The binder covered a helical face of the target, a bacterial DUF6876 domain-containing protein, along with the neighbouring loops and part of a strand. That surface offered aromatic and aliphatic side chains with charged residues scattered among them. The binder was a 92-residue helical minibinder that met it mainly through helix 1, with support from helix 2. Every structure and binding outcome described here was computed, not measured.

Target sequence: MKGHKMHLEIQDLSQFTGTQYWYKNSLFPGYTYTDGVKYVATQANAYWLMDAILSHQLIPKVKRELFQQWTLTLTENSAAVLVCDDGNDNVVMQIHIAFTDFPLSEIKMYLTNKVLLLPSEY

Starting binder sequence: QEEFRRRSRAQRRRQYNLLDQLMSAFEEAVEELEEARRNGDDDDDEEYREQFEELKEALERVFEQHEEVQDDELRERREEFREKFEREVERQ

In silico complex, binder last:
Amino acid sequence: MKGHKMHLEIQDLSQFTGTQYWYKNSLFPGYTYTDGVKYVATQANAYWLMDAILSHQLIPKVKRELFQQWTLTLTENSAAVLVCDDGNDNVVMQIHIAFTDFPLSEIKMYLTNKVLLLPSEY
Amino acid sequence: QEEFRRRSRAQRRRQYNLLDQLMSAFEEAVEELEEARRNGDDDDDEEYREQFEELKEALERVFEQHEEVQDDELRERREEFREKFEREVERQ
């Protein structure tokens, strides 16, 4: 395998059933993330995804949602769609990502009480 | 080498994604603030101003973290965002 190696498999996420530590985001320090989210961010070079999700908390209609489900879904040509919904299939925002090398075709994260976490940690 | 160049391109693309997302969030936040003002939602005006100040601080942190950008294209896009941001700050 040449070059930088990203190692993230879907079964690796199920090990995160809660979190021991809460980590502050450097760009948006009012928010924290869990051990599971840190694992994804480090293994997939995906701090950009965390930052993208948290940057949209600056939008009032997003910030007012007490529970947010964020889903990144890879599309053609290394592009992706990042969707926020309220957990009840009501889409709040849909965002185009021009390029990503994220290693899974889909990942979900929850944001609630200003904590970004994996569904397995909820 | 080829591997180094590939990783550098991926890193630059991630930086472009971040800047695009921040600018998109900024434009949406401004649009919602303007809509609230047009609709006479004065009770929410203080909350929107606080959110705008949080956005301003976040963008300033991003500009600081990206000061040492070596890519001319990324540097140009960063300055474009900074100019739009500063114009909007003056309007508020």
């Amino acid at each position: 395998m040449k070059g930088h190696k990203m190692h993230l498999e879907i079964q690796d996420l199920s090990q995160f059933t809660g979190t021991q530590y809460w980590y502050k985001n450097s760009l948006f320090p009012g928010y924290t993330y869990t051990d599971g989210v840190k694992y994804v961010a480090t293994q997939a070079n995906a701090y950009w995804l965390m930052d993208a999700i948290l940057s949209h908390q600056l939008i009032p209609k997003v910030k007012r949602e007490l529970f947010q489900q964020w889903t990144l879904t890879l599309t053609e040509n290394s592009a992706a769609v990042l969707v926020c919904d309220d957990g009840n299939d009501n889409v709040v925002m849909q965002i185009h990502i021009a390029f990503t090398d994220f290693p899974l075709s889909e990942i979900k994260m929850y944001l609630t009480n200003k904590v970004l976490l994996l569904p397995s940690e909820y | 080498q080829e591997e180094f160049r590939r990783r550098s391109r991926a890193q630059r693309r991630r930086q472009y994604n971040l800047l695009d997302q921040l600018m998109s969030a900024f434009e949406e936040a401004v649009e919602e603030l303007e809509e609230a003002r047009r609709n006479g939602d004065d009770d929410d005006d203080e909350e929107y101003r606080e959110q705008f100040e949080e956005l301003k601080e976040a963008l300033e942190r991003v500009f600081e973290q990206h000061e040492e950008v070596q890519d001319d294209e990324l540097r140009e896009r960063r300055e474009e965002f900074r100019e739009k941001f500063e114009r909007e700050v003056e309007r508020q």

Each trial mutated the incumbent, meaning the best design up to that point, and was judged against it.

## Trial 1: His66

What tyrosine in place of the binder's His66 did to predicted binding, relative to the starting design, was improve it. Neither side chain at this helix 2 position kept a stable contact with the target. Elsewhere, binder Leu18 and Arg61 stopped resting against target Leu27, and binder Gln51 left target Lys63, so the contacts did not explain the gain. Tyr66 was carried forward.

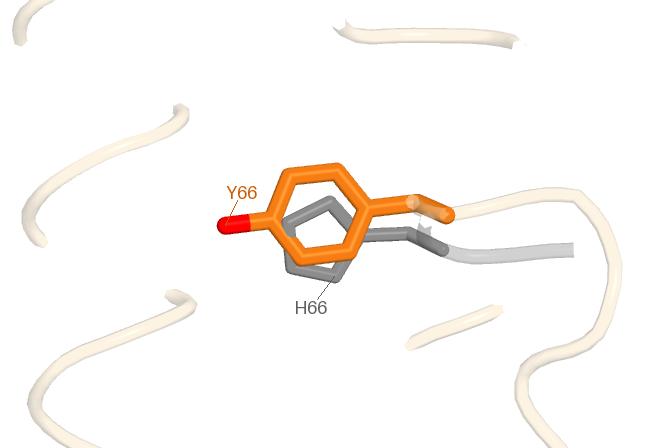
Tyrosine (orange) in place of His66 (gray), with no target residue (blue in the close-ups) near enough to draw. These views use one predicted model apiece and draw its polar contacts as dashes; the text counts only contacts that most of the models share.

## Trial 2: Ala29

The bottom line on asparagine in place of Ala29 was much poorer predicted binding. The alanine, on helix 1, had grazed target Leu58, Ile59 and Pro60, whereas the variant could not be placed on the target with confidence. A larger, polar amide was probably hard to accommodate so close to those nonpolar side chains. The incumbent stood.

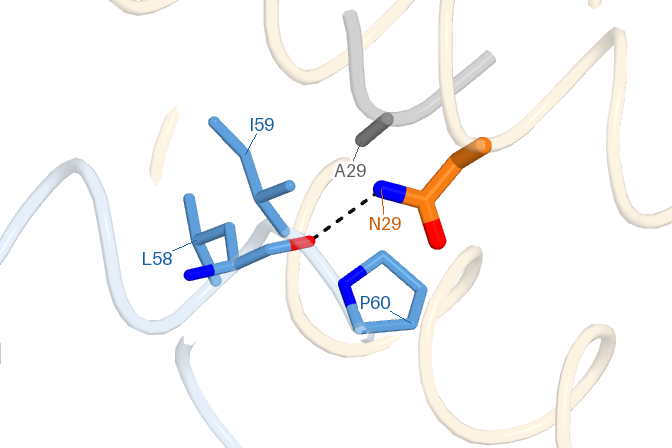
Asparagine in place of Ala29, beside target Leu58, Ile59 and Pro60.

## Trial 3: Ala29 and Gln65

Owing to leucine in place of Ala29 and methionine in place of Gln65, the modelled complex weakened sharply. No reliable pose emerged, and both mutations were dropped. Gln65, on helix 2, had leaned on target Leu27, while Ala29 had faced target Leu58, Ile59 and Pro60. With polar and nonpolar replacements both faring badly at position 29, lack of room was a plausible cause, although the methionine could have contributed.

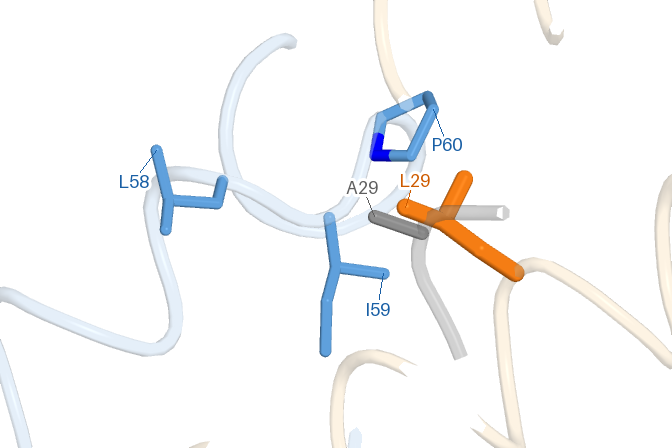
Leucine in place of Ala29, beside target Leu58, Ile59 and Pro60.

## Trial 4: Arg14

What tryptophan in place of Arg14 did to predicted binding was reduce it. From helix 1, the arginine had lain against target Trp48 and formed a salt bridge with target Asp101. Tryptophan kept the Trp48 contact and reached target Ala52 and Ile97, but its neutral ring could not replace the charge pair.

Binder Ala10 gained a contact with target Phe99, while binder Asn17 lost its hydrogen bond to that residue's backbone. Binder Ala25 and Glu28 also came off target His56 and Ile59, respectively. The extra nonpolar contact apparently did not cover these losses, and Arg14 stayed.

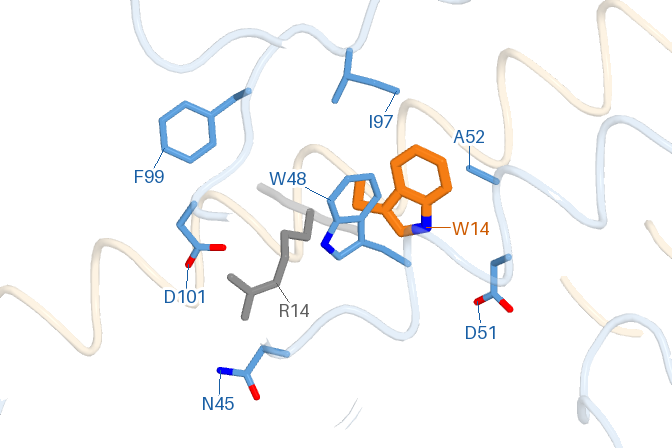
Tryptophan in place of Arg14, among target Asn45, Trp48, Asp51, Ala52, Ile97, Phe99 and Asp101.

## Trial 5: Glu3 and Arg7

For proline in place of Glu3 and leucine in place of Arg7, the bottom line was essentially unaffected predicted binding. Both positions lay at the start of helix 1. In the incumbent, Glu3 had no lasting target contact and Arg7 only brushed target Lys2, Gly3 and His4. Neither replacement engaged the target. Proline usually disrupts helices but is often tolerated in the first turn, which may have applied here. Neither mutation was kept.

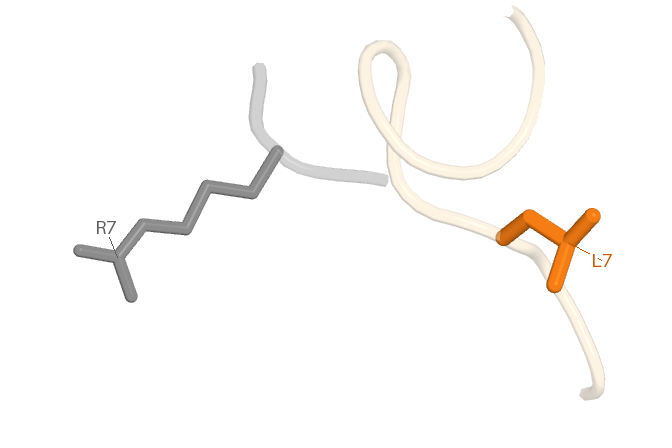
Leucine in place of Arg7, with the old binder laid onto the new pose and no target residue near enough to draw.

## Trial 6: Glu32 and arginine

With arginine in place of Glu32, the modelled complex became far weaker. The glutamate, on helix 1, had rested against target Pro60 and Lys61 and hydrogen-bonded to the Lys61 backbone. The variant had no dependable binding pose. Reversing the charge beside a lysine, and removing a hydrogen bond acceptor as well, was a likely reason. Glu32 stayed.

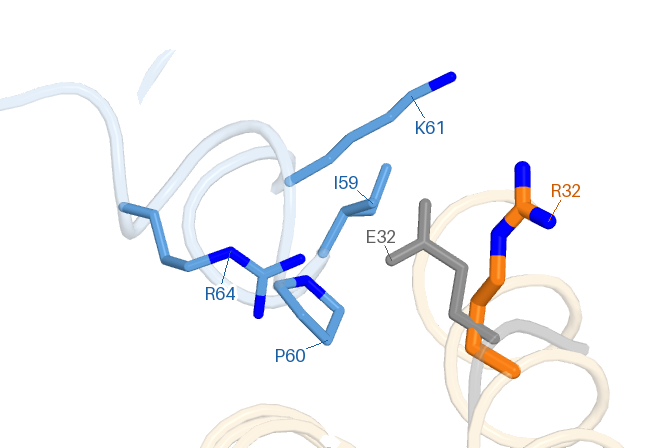
Arginine in place of Glu32, laid onto the earlier design's pose near target Ile59, Pro60, Lys61 and Arg64.

## Trial 7: Glu32 and aspartate

What aspartate in place of Glu32 did to predicted binding was lower it, though less severely than arginine had. The pose was again uncertain. Aspartate keeps the negative charge but is one methylene shorter, so charge alone did not appear sufficient. Glutamate's length probably let it lie along target Pro60 and Lys61 while still reaching the backbone. The incumbent was retained.

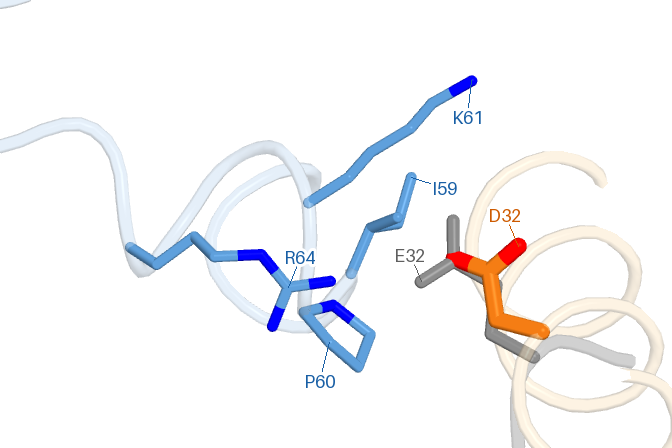
Aspartate in place of Glu32, near target Ile59, Pro60, Lys61 and Arg64.

## Trial 8: Arg7 and Glu47

The bottom line on tyrosine in place of Arg7 and glutamine in place of Glu47 was little change in predicted binding. Tyrosine formed no steady contact where arginine had skimmed the target's N-terminus, and position 47, on helix 2, had none with either residue. Both sites seemed peripheral, and the mutations were not adopted.

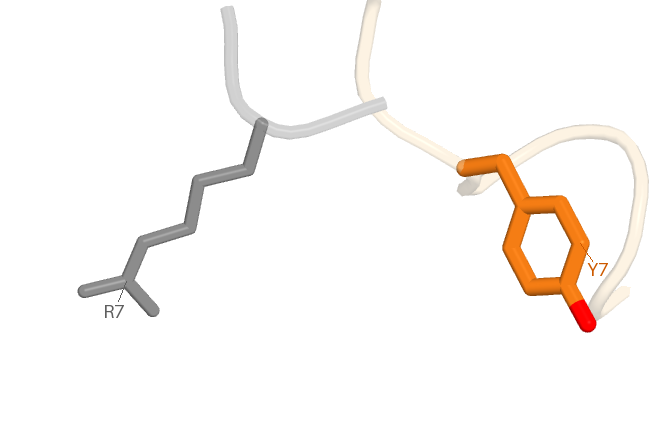
Tyrosine in place of Arg7, with the old binder laid onto the new pose and no target residue near enough to draw.

## Trial 9: Leu22

Owing to phenylalanine in place of Leu22, the modelled complex strengthened. From the middle of helix 1, leucine had contacted only target Ser55. Phenylalanine kept that contact and extended to target Leu27, Phe28 and Asp51, although binder Val62 lost touch with Leu27. The broad ring probably filled space between the target's helix and its hydrophobic loop that leucine had left open. Phe22 joined Tyr66 in the incumbent.

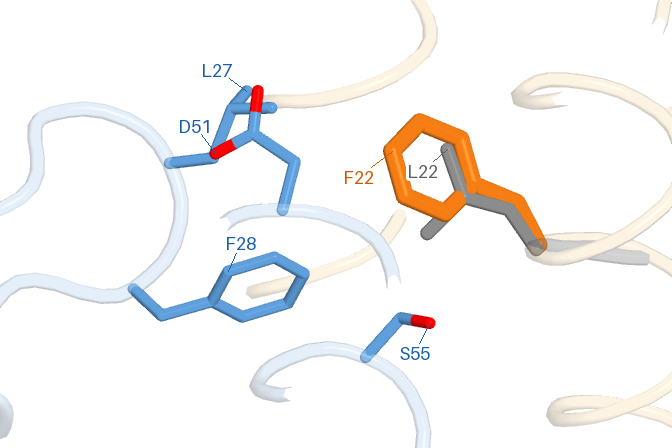
Phenylalanine in place of Leu22, with target Leu27, Phe28, Asp51 and Ser55.

## Trial 10: Ala36 and Gln65

What leucine in place of Ala36 and lysine in place of Gln65 did to predicted binding was improve it. On helix 1, Leu36 reached target Pro60, where alanine had made no stable contact. On helix 2, Lys65 preserved glutamine's contact with target Leu27 and added a salt bridge to target Asp51. Lysine suits such a site because it carries a positive tip on a long hydrocarbon stem.

Binder Gln21, Ala25 and Ala58 also gained contacts with target Ala52, Ser55 and Leu58, respectively. Both mutations were carried forward, and the credit could not be divided between them.

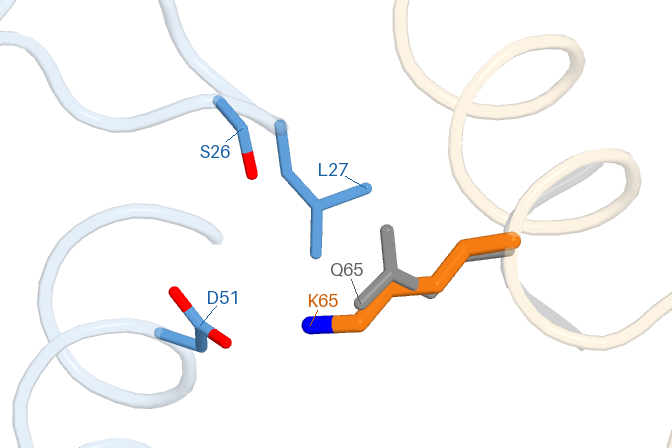
Lysine in place of Gln65, with target Ser26, Leu27 and Asp51.

## Trial 11: Asn17

The bottom line on glutamine in place of Asn17 was poorer predicted binding. In this incumbent, the helix 1 asparagine only grazed target Ile97, Ala98 and Phe99. Glutamine settled against Ile97 and hydrogen-bonded to the backbone of Ala98 and Phe99, but binder Gln21 and Ala25 lost their contacts with target Ala52 and Ser55. The longer side chain may have improved its own fit at the expense of how the helix sat. Asn17 stayed.

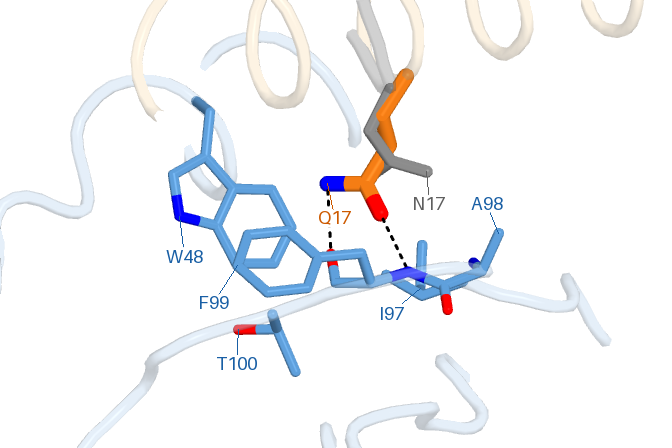
Glutamine in place of Asn17, with target Trp48, Ile97, Ala98, Phe99 and Thr100.

## Trial 12: Gln51

Owing to alanine in place of Gln51, the modelled complex weakened greatly. The helix 2 glutamine had only lightly touched target Pro60, and alanine held no contact. Elsewhere, binder Glu32 lost its contact with target Ile59 and a salt bridge to target Lys61, and binder Ala58 came away from target Phe28. Gln51 may have supported the surrounding interface indirectly, since its own contact did not account for so large a drop. It was retained.

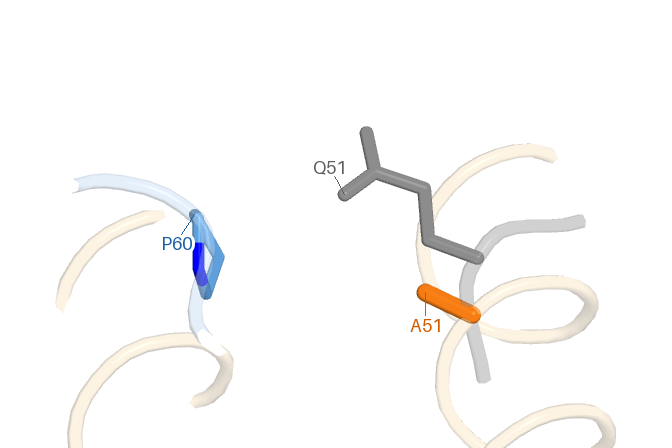
Alanine in place of Gln51, near target Pro60.

## Trial 13: Leu18

What asparagine in place of Leu18 did to predicted binding was essentially nothing. The helix 1 leucine had sat against target Trp48, Asp51 and Ala52. Asparagine kept only Trp48 but added a hydrogen bond to its backbone, while binder Arg7 and Gln21 lost contacts with target His4 and Ala52. The new bond perhaps offset the reduced packing. The incumbent kept Leu18.

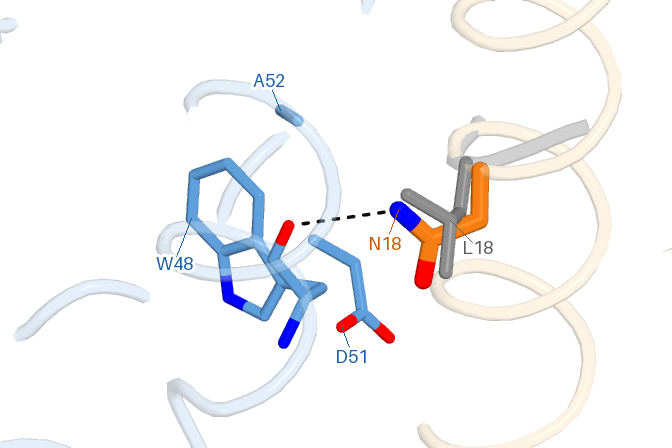
Asparagine in place of Leu18, with target Trp48, Asp51 and Ala52.

## Trial 14: Ala25 and Glu28

For valine in place of Ala25 and glutamine in place of Glu28, both on helix 1, the bottom line was improved predicted binding. Valine retained alanine's contacts with target Ser55 and His56 and added target Leu58 and Ile59. Glutamine stayed on Ile59 but gave up glutamate's contact with target Met93 and its salt bridge to target Lys61.

Binder Glu32 also lost its salt bridge to Lys61, and binder Gln21 and Ala29 left target Ala52 and Leu58. Fuller hydrophobic packing could have outweighed those losses, but neither mutation was tested alone. Both were carried forward.

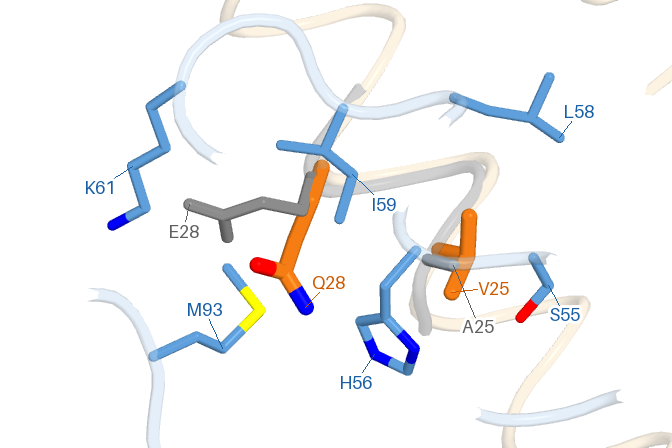
Valine in place of Ala25 and glutamine in place of Glu28, with target Ser55, His56, Leu58, Ile59, Lys61 and Met93.

## Trial 15: Ala10 and Arg82

With leucine in place of Ala10 and alanine in place of Arg82, the modelled complex weakened. On helix 1, Ala10 had scarcely reached target Asp101, whereas leucine lay against target Phe99. Binder Phe26 also gained a contact with target Leu58. Position 82, on helix 3, did not engage the target before or after. The contacts left the decline unexplained, and either mutation could have caused it. Both were discarded.

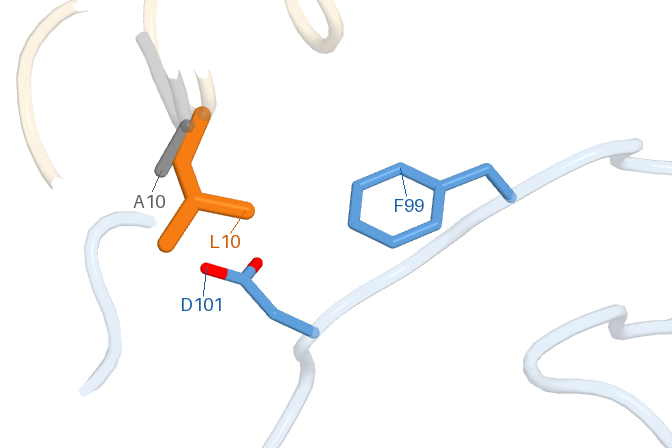
Leucine in place of Ala10, near target Phe99 and Asp101.

## Trial 16: Gln21

What leucine in place of Gln21 did to predicted binding was next to nothing. The helix 1 glutamine had hydrogen-bonded to the backbone of target His96, in the strand. Leucine's side chain could not make that bond and instead nestled against Ala52 and His56 in the target's helix. The exchange looked roughly even, and Gln21 stayed.

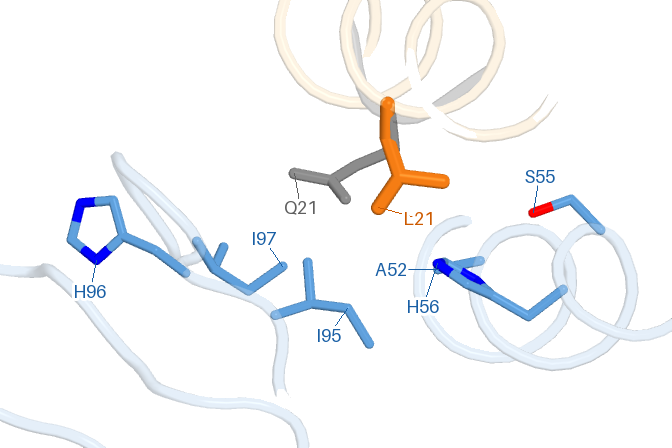
Leucine in place of Gln21, with target Ala52, Ser55, His56, Ile95, His96 and Ile97.

## Trial 17: Glu54

The bottom line on aspartate in place of Glu54 was about the same predicted binding. Either acid formed a salt bridge from helix 2 to target Lys63. A flexible lysine could presumably adjust to the shorter partner, in a way that the target backbone facing binder Glu32 could not. The mutation was not kept.

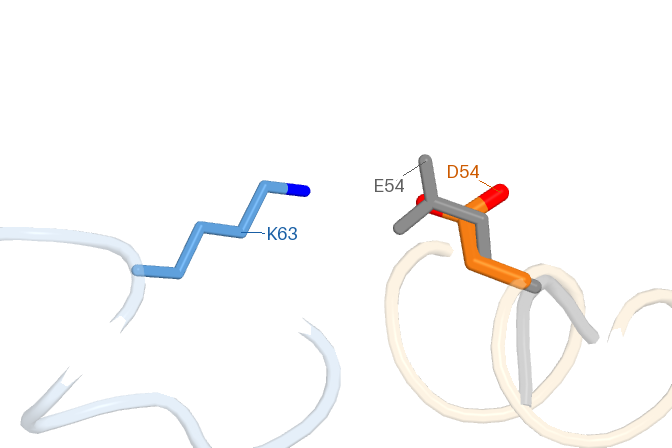
Aspartate in place of Glu54, with target Lys63.

## The best design and what the predictions favored

The best design was the one from trial 14, with far better predicted binding than the start and a confidently modelled interface. Its new residues were Phe22, Val25, Gln28, Leu36, Lys65 and Tyr66.

Final binder sequence: QEEFRRRSRAQRRRQYNLLDQFMSVFEQAVEELEELRRNGDDDDDEEYREQFEELKEALERVFEKYEEVQDDELRERREEFREKFEREVERQ

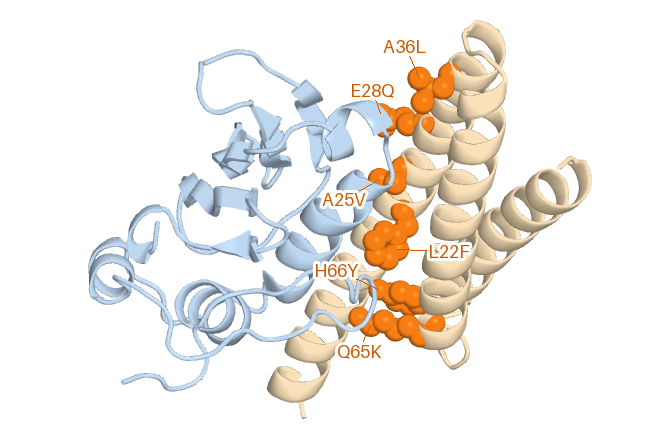
The whole final complex, with the target pale blue, the binder pale orange and the side chains that differ from the start as orange spheres.

The predictions favored a hydrophobic stripe along binder helix 1, sized to the surface beneath it. That meant an aromatic ring at 22 against target Leu27 and Phe28, and a small alanine at 29 by target Ile59. Valine at 25 against target Leu58 and Ile59 and leucine at 36 on target Pro60 extended the stripe, each as part of a favorable pair of mutations. From helix 2, binder Leu55, Ala58 and Val62 together covered target Leu58, Phe28 and Leu27. Tyrosine was preferred at 66, for no visible reason.

Around that core, the predictions favored arginine at 14 for target Asp101, a full-length glutamate at 32 for the backbone of target Lys61, and glutamine at 51. Lysine at 65 paired with target Asp51, and either acid at 54 served target Lys63. Positions 18 and 21 accepted either nonpolar packing or a hydrogen bond to the target backbone, and 3, 7 and 47 tolerated the changes tried.

The changes to avoid, by these predictions, were enlarging position 29, shortening or reversing the charge of Glu32, trimming Gln51 to alanine, lengthening Asn17, and trading the Arg14 salt bridge for aromatic bulk.